Client: The target is a DUF6869 domain-containing protein from Stenotrophomonas.

Target sequence: MEFLDRHALASAWVALQSATDGSALQSDSQWSAIQLNMMCIEDPEQAWGSVVEIFELSSDPWVLENLGAGPVETLLGLHGQFALNAIESYMSEKKAFLVVLTHVWRDALSPEVAQGLTSLTKRR

Starting minibinder: QPREGRRSPEEEREERDAGVAFYLEVRSYYRIRGVTDKAEIRRLALAMGEEFGYSEAALEAIREPRQ

Predicted starting complex, target first:
């Protein structure tokens, strides 16, 4: 089923990052991680909208680390130019998003995408 | 036109994508926690995927080389 509520997906995803292994919260929230990764593969515009919602819901450093090393890196790896354009546009208004980019594992990216990301993070 | 007894190309792609999505979550989870051995991550993802009932197409996507 297509999700009708981006906020519900983002909230479950945030909750998942703080869930204790083996807990009911982990089991109840795990779907959000798989769904977001499916969206990164199949519908990058919706995935990006969810990334933005997650960033706006939480300032927890652990959540932001998982956001960068998870779906943001996945979007950069699978849809690199789309992701670079989306990040550039968002950061023009939300400079704090830069912290998420510090958690992206660059060795997973093509040379072109890694260079684009470097340009965004060094731009004045 | 779909062939008798086979899933459509679209259904098969969705199942592969589900396998990839699951692998990516397992990799993300373990890399942040300091486990970066790709072969170990694939073994874990396959074992968990089998336990969770992922289709054979999804499991095969987890086995495939990254290229």
């Amino acid at each position: 089923m297509e999700f009708l509520d981006r906020h519900a997906l983002a909230s479950a995803w945030v909750a998942l990052q703080s869930a204790t292994d083996g807990s009911a919260l982990q089991s109840d929230s795990q779907w959000s991680a798989i769904q977001l990764n499916m969206m990164c593969i199949e519908d990058p515009e919706q995935a990006w909208g969810s990334v933005v919602e997650i960033f706006e819901l939480s300032s927890d450093p652990w959540v932001l680390e998982n956001l960068g090393a998870g779906p943001v890196e996945t979007l950069l790896g699978l849809h690199g130019q789309f992701a670079l354009n989306a990040i550039e546009s968002y950061m023009s208004e939300k400079k704090a998003f830069l912290v998420v980019l510090t958690h992206v594992w660059r060795d997973a990216l093509s040379p072109e995408v890694a260079q684009g990301l470097t340009s965004l993070t060094k731009r004045r | 036109q779909p062939r008798e007894g086979r899933r459509s190309p679209e259904e098969e792609r969705e199942e592969r994508d589900a396998g990839v999505a699951f692998y990516l979550e397992v990799r993300s989870y373990y890399r942040i926690r300091g486990v970066t051995d790709k072969a170990e991550i694939r073994r874990l993802a396959l074992a968990m995927g089998e336990e969770f009932g992922y289709s054979e197409a999804a499991l095969e996507a987890i086995r495939e080389p990254r290229q």

Consultant: All structures and outcomes here are computed predictions, not laboratory measurements.

Client: The first design combines p.Glu25Tyr, p.Tyr29Asn and p.Arg31Asn in the binder's first helix. Glu25 rests on target Ala33 and Ile34, Tyr29 hydrogen-bonds to target Asp21, and Arg31 forms a salt bridge with target Glu73 while lying against Trp105. Is this a stronger predicted binder than our starting baseline?

Consultant: No, it is predicted to be far weaker. No reliable binding position emerges. Losing the partners of two target acids may contribute, but the mutations' effects cannot be separated.

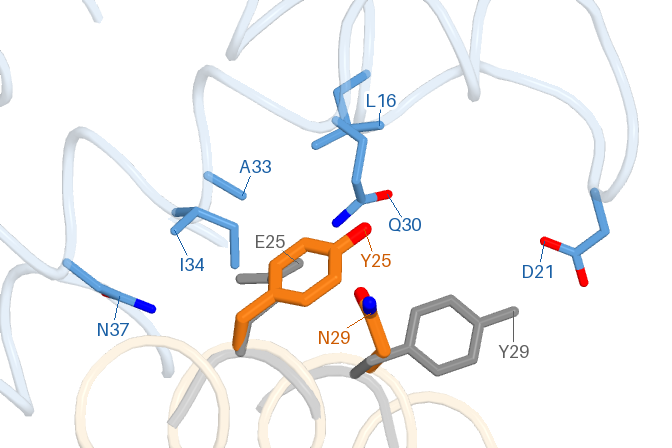
Mutations p.Glu25Tyr and p.Tyr29Asn are overlaid on the earlier pose near target Asp21, Ala33 and Ile34, with old side chains gray, new ones orange and target residues blue. Here and below, any dashes link polar atoms that lie close in one sampled model; some don't hold up in repeat predictions, and the text doesn't count them.

Client: Take p.Asp17Asn, p.Ser28Tyr and p.Tyr29Ile. Asp17 touches target Met38, Ile41 and Glu42, Ser28 hydrogen-bonds to the target's Ala69 backbone, and Tyr29 bonds to its Asp21. Would the modelled binder lose grip?

Consultant: Yes, its predicted grip loosens greatly, and its placement becomes uncertain. Tyrosine may not fit where a small serine approaches the target backbone, though the other mutations could also matter.

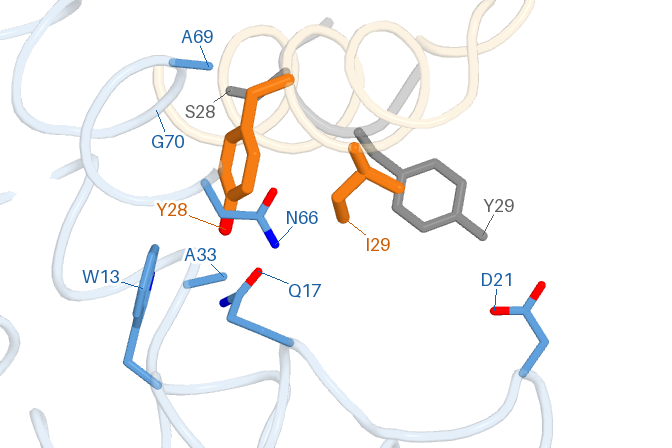
Mutations p.Ser28Tyr and p.Tyr29Ile appear with target Asp21, Asn66 and Ala69.

Client: Binder Arg27 forms a salt bridge with target Glu73. What happens with p.Arg27Gly?

Consultant: Predicted binding gets much weaker, with no dependable pose. Glycine removes the positive charge and tends to destabilize helices, and either effect could be responsible.

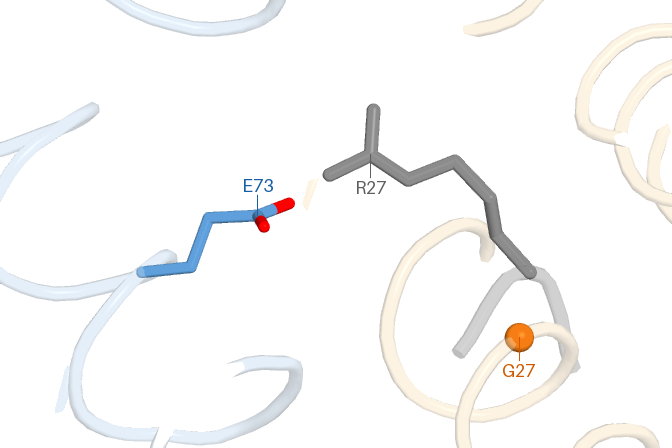
Mutation p.Arg27Gly is shown beside target Glu73.

Client: Binder Leu24 grazes target Asn37 and Thr74, Arg31 meets target Glu73 and Trp105, and Ile32 nestles against target Trp62, Asn66 and Ala69. Does combining p.Leu24Met, p.Arg31Met and p.Ile32Arg raise, lower or preserve predicted binding?

Consultant: It lowers it sharply, and the prediction leaves the docking unresolved. Removing a salt bridge while putting a charge into a hydrophobic contact is plausibly too disruptive.

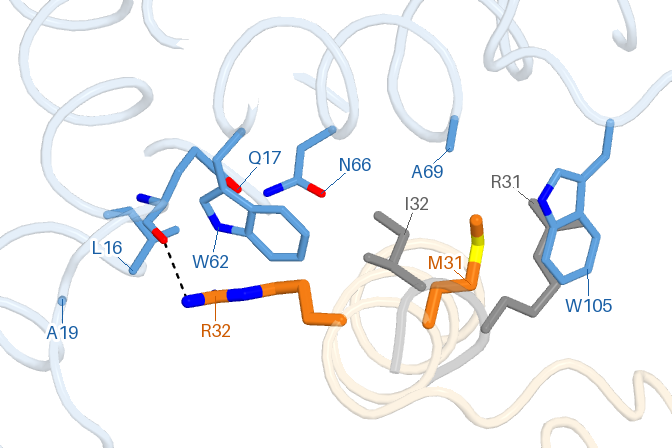
Mutations p.Ile32Arg and p.Arg31Met appear with target Trp62, Asn66, Ala69 and Trp105.

Client: Say we engineer p.Tyr29Met alone, replacing the tyrosine bonded to target Asp21. Gain, loss or no real change?

Consultant: A predicted loss. Methionine finds no lasting contact, and binder Glu25 leaves target Ile34, although binder Arg31 gains a hydrogen bond to the target's Ala69 backbone. Position 29 probably needs a hydrogen-bond donor for the target's acid.

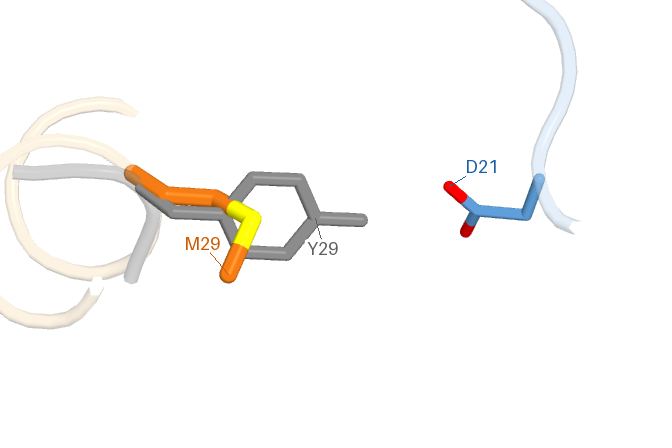
Mutation p.Tyr29Met is shown beside target Asp21.

Client: With only p.Glu25Tyr, where glutamate lies on target Ala33 and Ile34, would you expect a stronger or weaker binder?

Consultant: Much stronger, by prediction, so this becomes the baseline. Tyr25 keeps both contacts and adds packing and a hydrogen bond with target Gln30. Its ring likely covers this nonpolar patch better than a charged group, while its hydroxyl suits the polar edge. The first design's loss therefore points toward its asparagines.

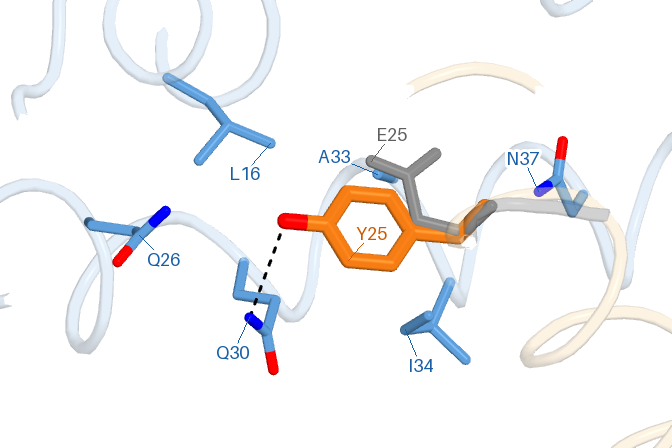
Mutation p.Glu25Tyr appears with target Gln30, Ala33 and Ile34.

Client: Binder Glu14 only brushes target Met38 and Glu42. Is the p.Glu14Arg design stronger than the baseline?

Consultant: No, it is predicted to be about equivalent and is not kept. Arg14 makes a salt bridge with target Glu42, but a peripheral charge pair may earn little when water competes for it.

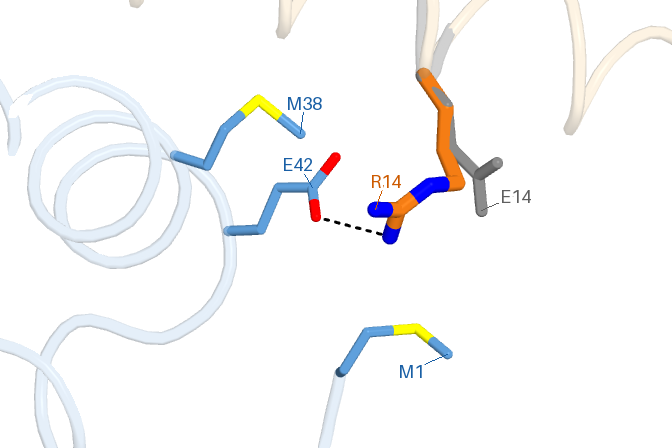
Mutation p.Glu14Arg is shown near target Met38 and Glu42.

Client: Binder Ala21 sits against target Asn37 and Met38, its backbone hydrogen-bonded to that asparagine. Would p.Ala21Lys cost grip?

Consultant: Yes, the predicted grip loosens drastically, and no convincing complex forms. The helix passes close to the target here, probably leaving too little room for lysine.

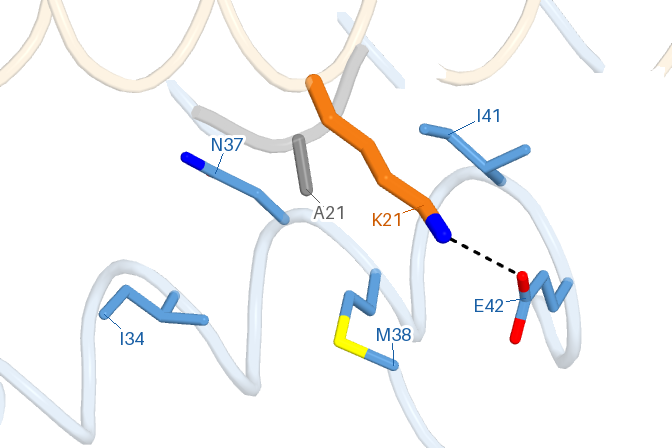
Mutation p.Ala21Lys appears with target Asn37, Met38 and Ile41.

Client: What happens with p.Arg31Leu, p.Ile32Leu and p.Arg33Lys? In this baseline, Arg31 pairs with target Glu73 and Asp107 and leans on Trp105. Ile32 contacts target Trp62, Asn66 and Ala69, while Arg33 just reaches that Trp62.

Consultant: Computed binding gets far weaker, without a trustworthy pose. Leucine cannot replace Arg31's salt bridges, a likely cost, though even the conservative neighbouring mutations may contribute.

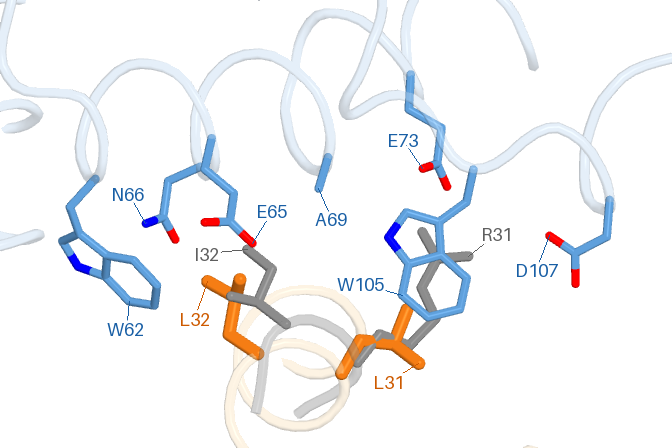
Mutations p.Ile32Leu and p.Arg31Leu are overlaid on the earlier pose near target Trp62, Glu73, Trp105 and Asp107.

Client: Consider p.Asp17Asn, p.Ala21Gln and p.Tyr25Val. Asp17 lies against target Met38, Ile41 and Glu42, Ala21 against target Asn37 and Met38, and Tyr25 against target Gln30, Ala33 and Ile34. Is binding raised, lowered or preserved?

Consultant: Greatly lowered in the prediction, with no settled placement. Glutamine may crowd position 21, and valine lacks tyrosine's reach and hydroxyl, but neither is isolated here.

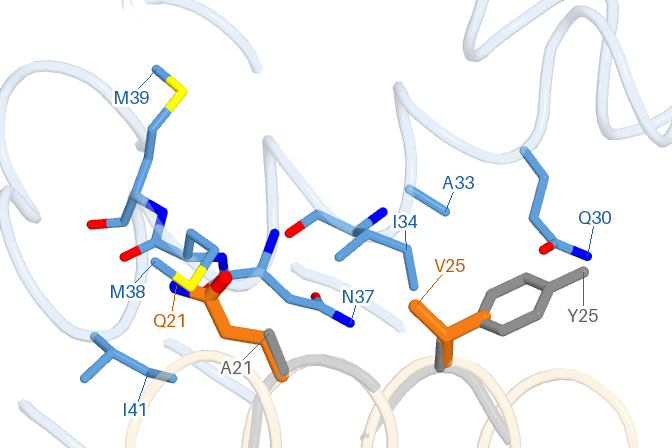
Mutations p.Tyr25Val and p.Ala21Gln are overlaid on the earlier pose near target Gln30, Ile34 and Asn37.

Client: Say we introduce p.Asp17His, p.Ala18Leu and p.Tyr29Arg. Asp17 sits near the target's similarly charged Glu42, Ala18 skims its Met38, and Tyr29 bonds to its Asp21. Gain, loss or no real change?

Consultant: A predicted gain, and all three join the baseline. His17 keeps the packing on target Met38, Ile41 and Glu42 and hydrogen-bonds to that glutamate. Leu18 presses on target Met38. Arg29 forms a salt bridge with target Asp21 and bonds to the target's Ala19 backbone.

Binder Tyr25 and Tyr30 also gain hydrogen bonds to target Gln26 and Asp21, respectively, though binder Glu14 nears target Glu42 and binder Thr36 leaves target Trp105. Better charge matching and added nonpolar contact probably help, but no single mutation can take the credit.

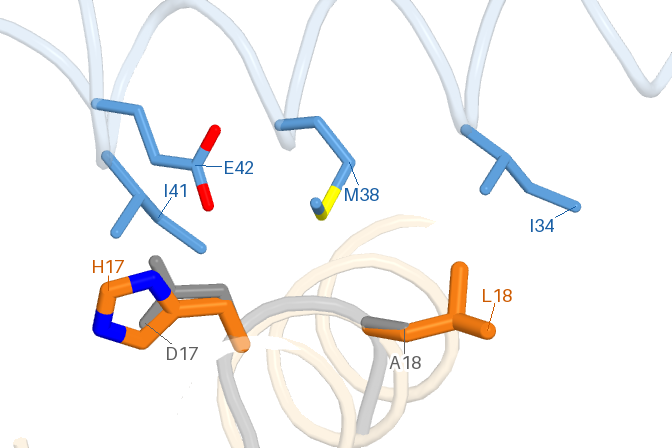
Mutations p.Asp17His and p.Ala18Leu appear with target Met38, Ile41 and Glu42.

Client: Binder Leu24 makes only glancing contact with target Asn37 and Thr74. Would you call p.Leu24Ala stronger or weaker?

Consultant: Weaker, as modelled. Alanine grazes the same residues, so the contacts do not explain the loss.

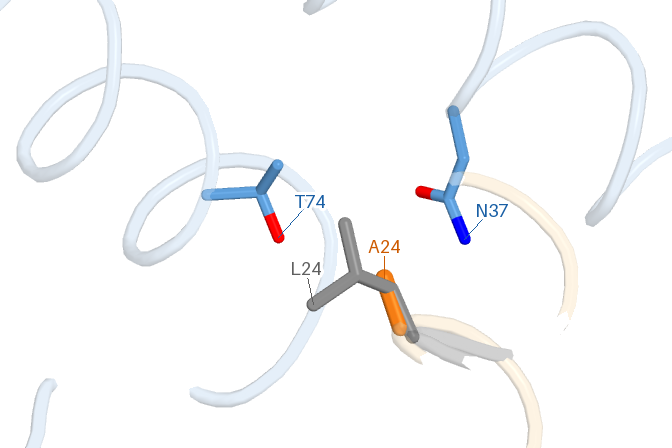
Mutation p.Leu24Ala is shown with target Asn37 and Thr74.

Client: Binder Leu18 rests on target Met38, Ala21 on target Asn37 and Met38, and Leu24 lightly on target Asn37 and Thr74. Is a design with p.Leu18Ile, p.Ala21Val and p.Leu24Lys stronger than the baseline?

Consultant: No, it is predicted to be much weaker, with no clear docking. Even valine may be too large at position 21, although the new charge or the poorer helix preference of beta-branched residues could also hurt.

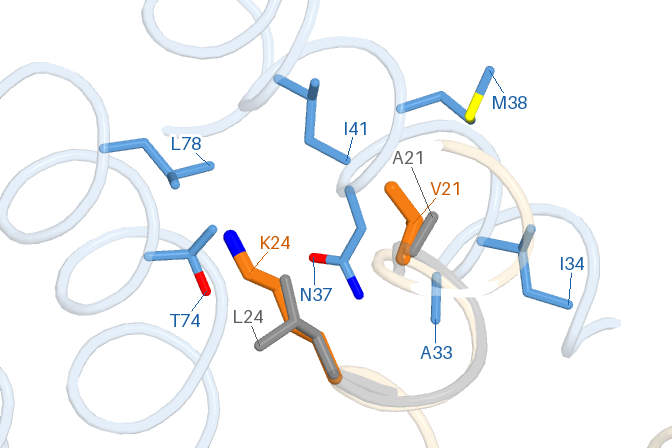
Mutations p.Ala21Val and p.Leu24Lys are overlaid on the earlier pose near target Asn37, Met38 and Thr74.

Client: Would p.His17Trp, p.Leu18Met and p.Phe52Thr cost grip? His17 bonds to target Glu42, Leu18 touches target Met38, and Phe52, in the binder's second helix, lies against target Gln30.

Consultant: Yes, the modelled grip loosens. Trp17 retains target Met38 and Ile41 but loses Glu42, Met18 only skims target Ile34 and Met38, and Thr52 has no consistent partner. Any of these lost interactions could account for it.

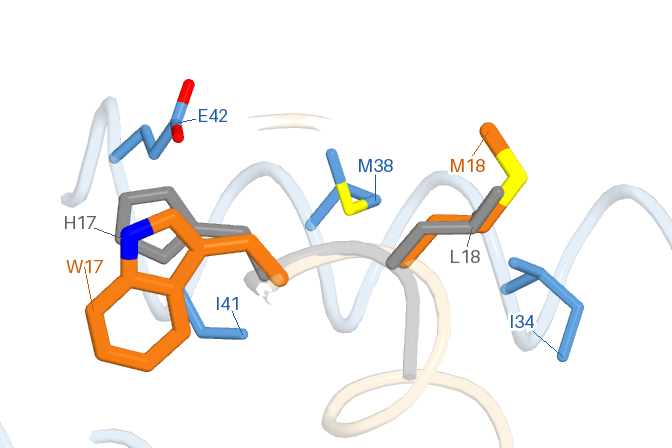
Mutations p.His17Trp and p.Leu18Met appear with target Met38, Ile41 and Glu42.

Client: Binder Ile32 now fits against target Trp62, Glu65, Asn66 and Ala69. What happens with p.Ile32Arg alone?

Consultant: Predicted binding gets weaker. Arg32 hydrogen-bonds to target Gln17 and keeps Trp62 and Asn66, but gives up Glu65 and Ala69. Elsewhere, binder Arg33 and Thr36 gain contacts while Phe22, Tyr25 and Arg29 lose some. A compact hydrophobic side chain seems to fill this site better.

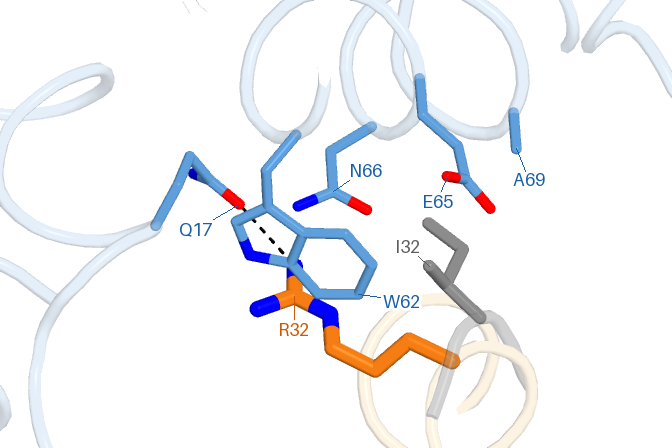
Mutation p.Ile32Arg appears with target Gln17, Trp62 and Asn66.

Client: Take p.Ala21Tyr, p.Arg29Met and p.Tyr30Asn. Ala21 adjoins target Asn37 and Met38, while Arg29 and Tyr30 both engage target Asp21. Does this raise, lower or preserve binding?

Consultant: It lowers predicted binding severely, leaving no credible pose. Crowding at position 21 would fit the other replacements there, though disrupting the partners of target Asp21 may matter too.

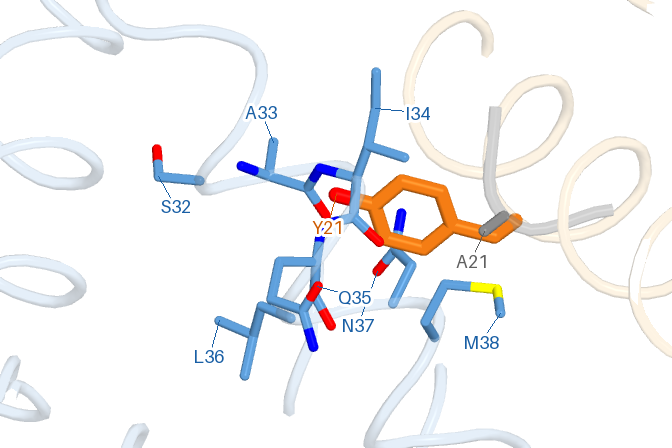
Mutation p.Ala21Tyr is overlaid on the earlier pose near target Ile34, Asn37 and Met38.

Client: Say we make p.Leu18Tyr, p.Ile32His and p.Arg33Met. Leu18 contacts target Met38, Ile32 fills the site beside target Trp62, and Arg33 touches that tryptophan and hydrogen-bonds to the target's Gln17 backbone. Gain, loss or no real change?

Consultant: A large predicted loss, and the binder shifts. Tyr18 lands on target Ile34, His32 keeps only target Trp62, and Met33 has no stable contact. Binder Tyr25 also leaves target Ile34, and binder Tyr30 loses its bond to target Asp21. Together the mutations seem to unseat the helix.

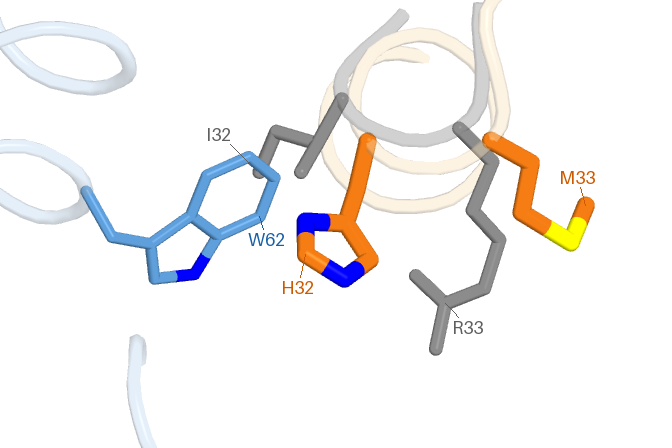
Mutations p.Ile32His and p.Arg33Met appear near target Trp62, with the old binder overlaid on the new pose.

Client: Binder Arg29 holds target Asp21 and the Ala19 backbone. Would p.Arg29Met alone give a stronger or weaker binder?

Consultant: Weaker, by prediction. Met29 merely brushes target Gln26, binder Tyr25 loses its bond to that residue, and binder Tyr30 releases target Asp21. Binder Arg33 picks up that aspartate and Thr36 regains target Trp105, apparently without compensating. Again, methionine cannot supply the polar bonding this loop seems to favor.

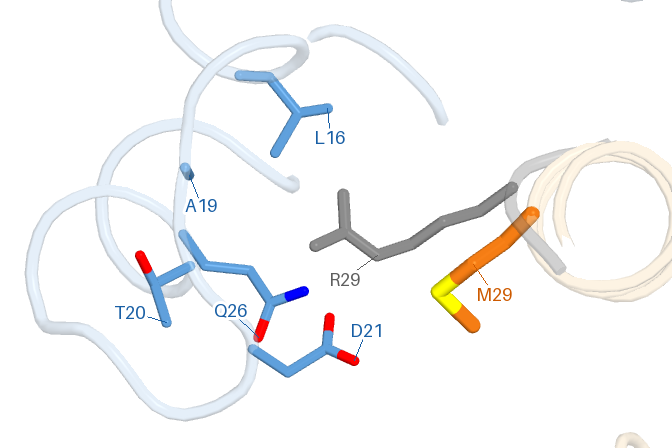
Mutation p.Arg29Met appears with target Ala19, Asp21 and Gln26.

Client: Which design is best overall?

Consultant: The one carrying p.Asp17His, p.Ala18Leu, p.Glu25Tyr and p.Tyr29Arg. It is predicted to bind far better than the start, with a confidently modelled interface.

Final sequence: QPREGRRSPEEEREERHLGVAFYLYVRSRYRIRGVTDKAEIRRLALAMGEEFGYSEAALEAIREPRQ

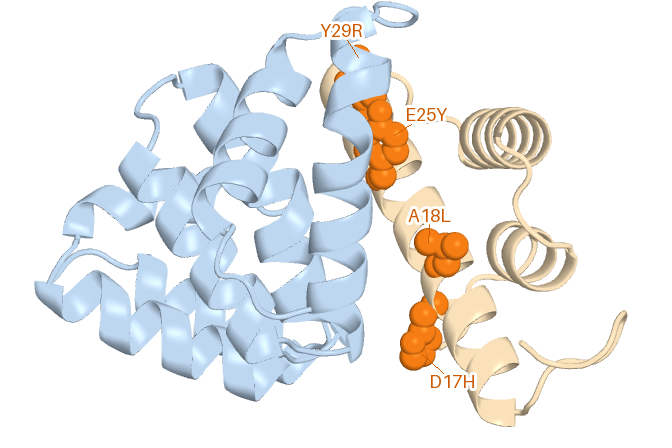
The whole final complex shows the target in pale blue and the binder in pale orange, with side chains that differ from the start as orange spheres.

Client: What does this target want from a binder?

Consultant: The predictions favor one main helix that combines nonpolar packing with partners for the target's acids. The clearest gain is binder Tyr25, over target Gln30, Ala33 and Ile34. Single mutations also support keeping the binder's small Ala21, its Leu24, a positive Arg27 for target Glu73, a compact Ile32 against target Trp62, and a donor such as arginine or tyrosine at 29 for target Asp21.

Binder His17 and Leu18 near target Met38 and Glu42, and binder Arg31 near target Glu73 and Trp105, also look favorable, though that evidence comes only from combined mutations. The predictions argue against bulk at 21, alanine at 24, glycine at 27, methionine at 29 and arginine at 32, and they show no real benefit from an extra salt bridge at 14.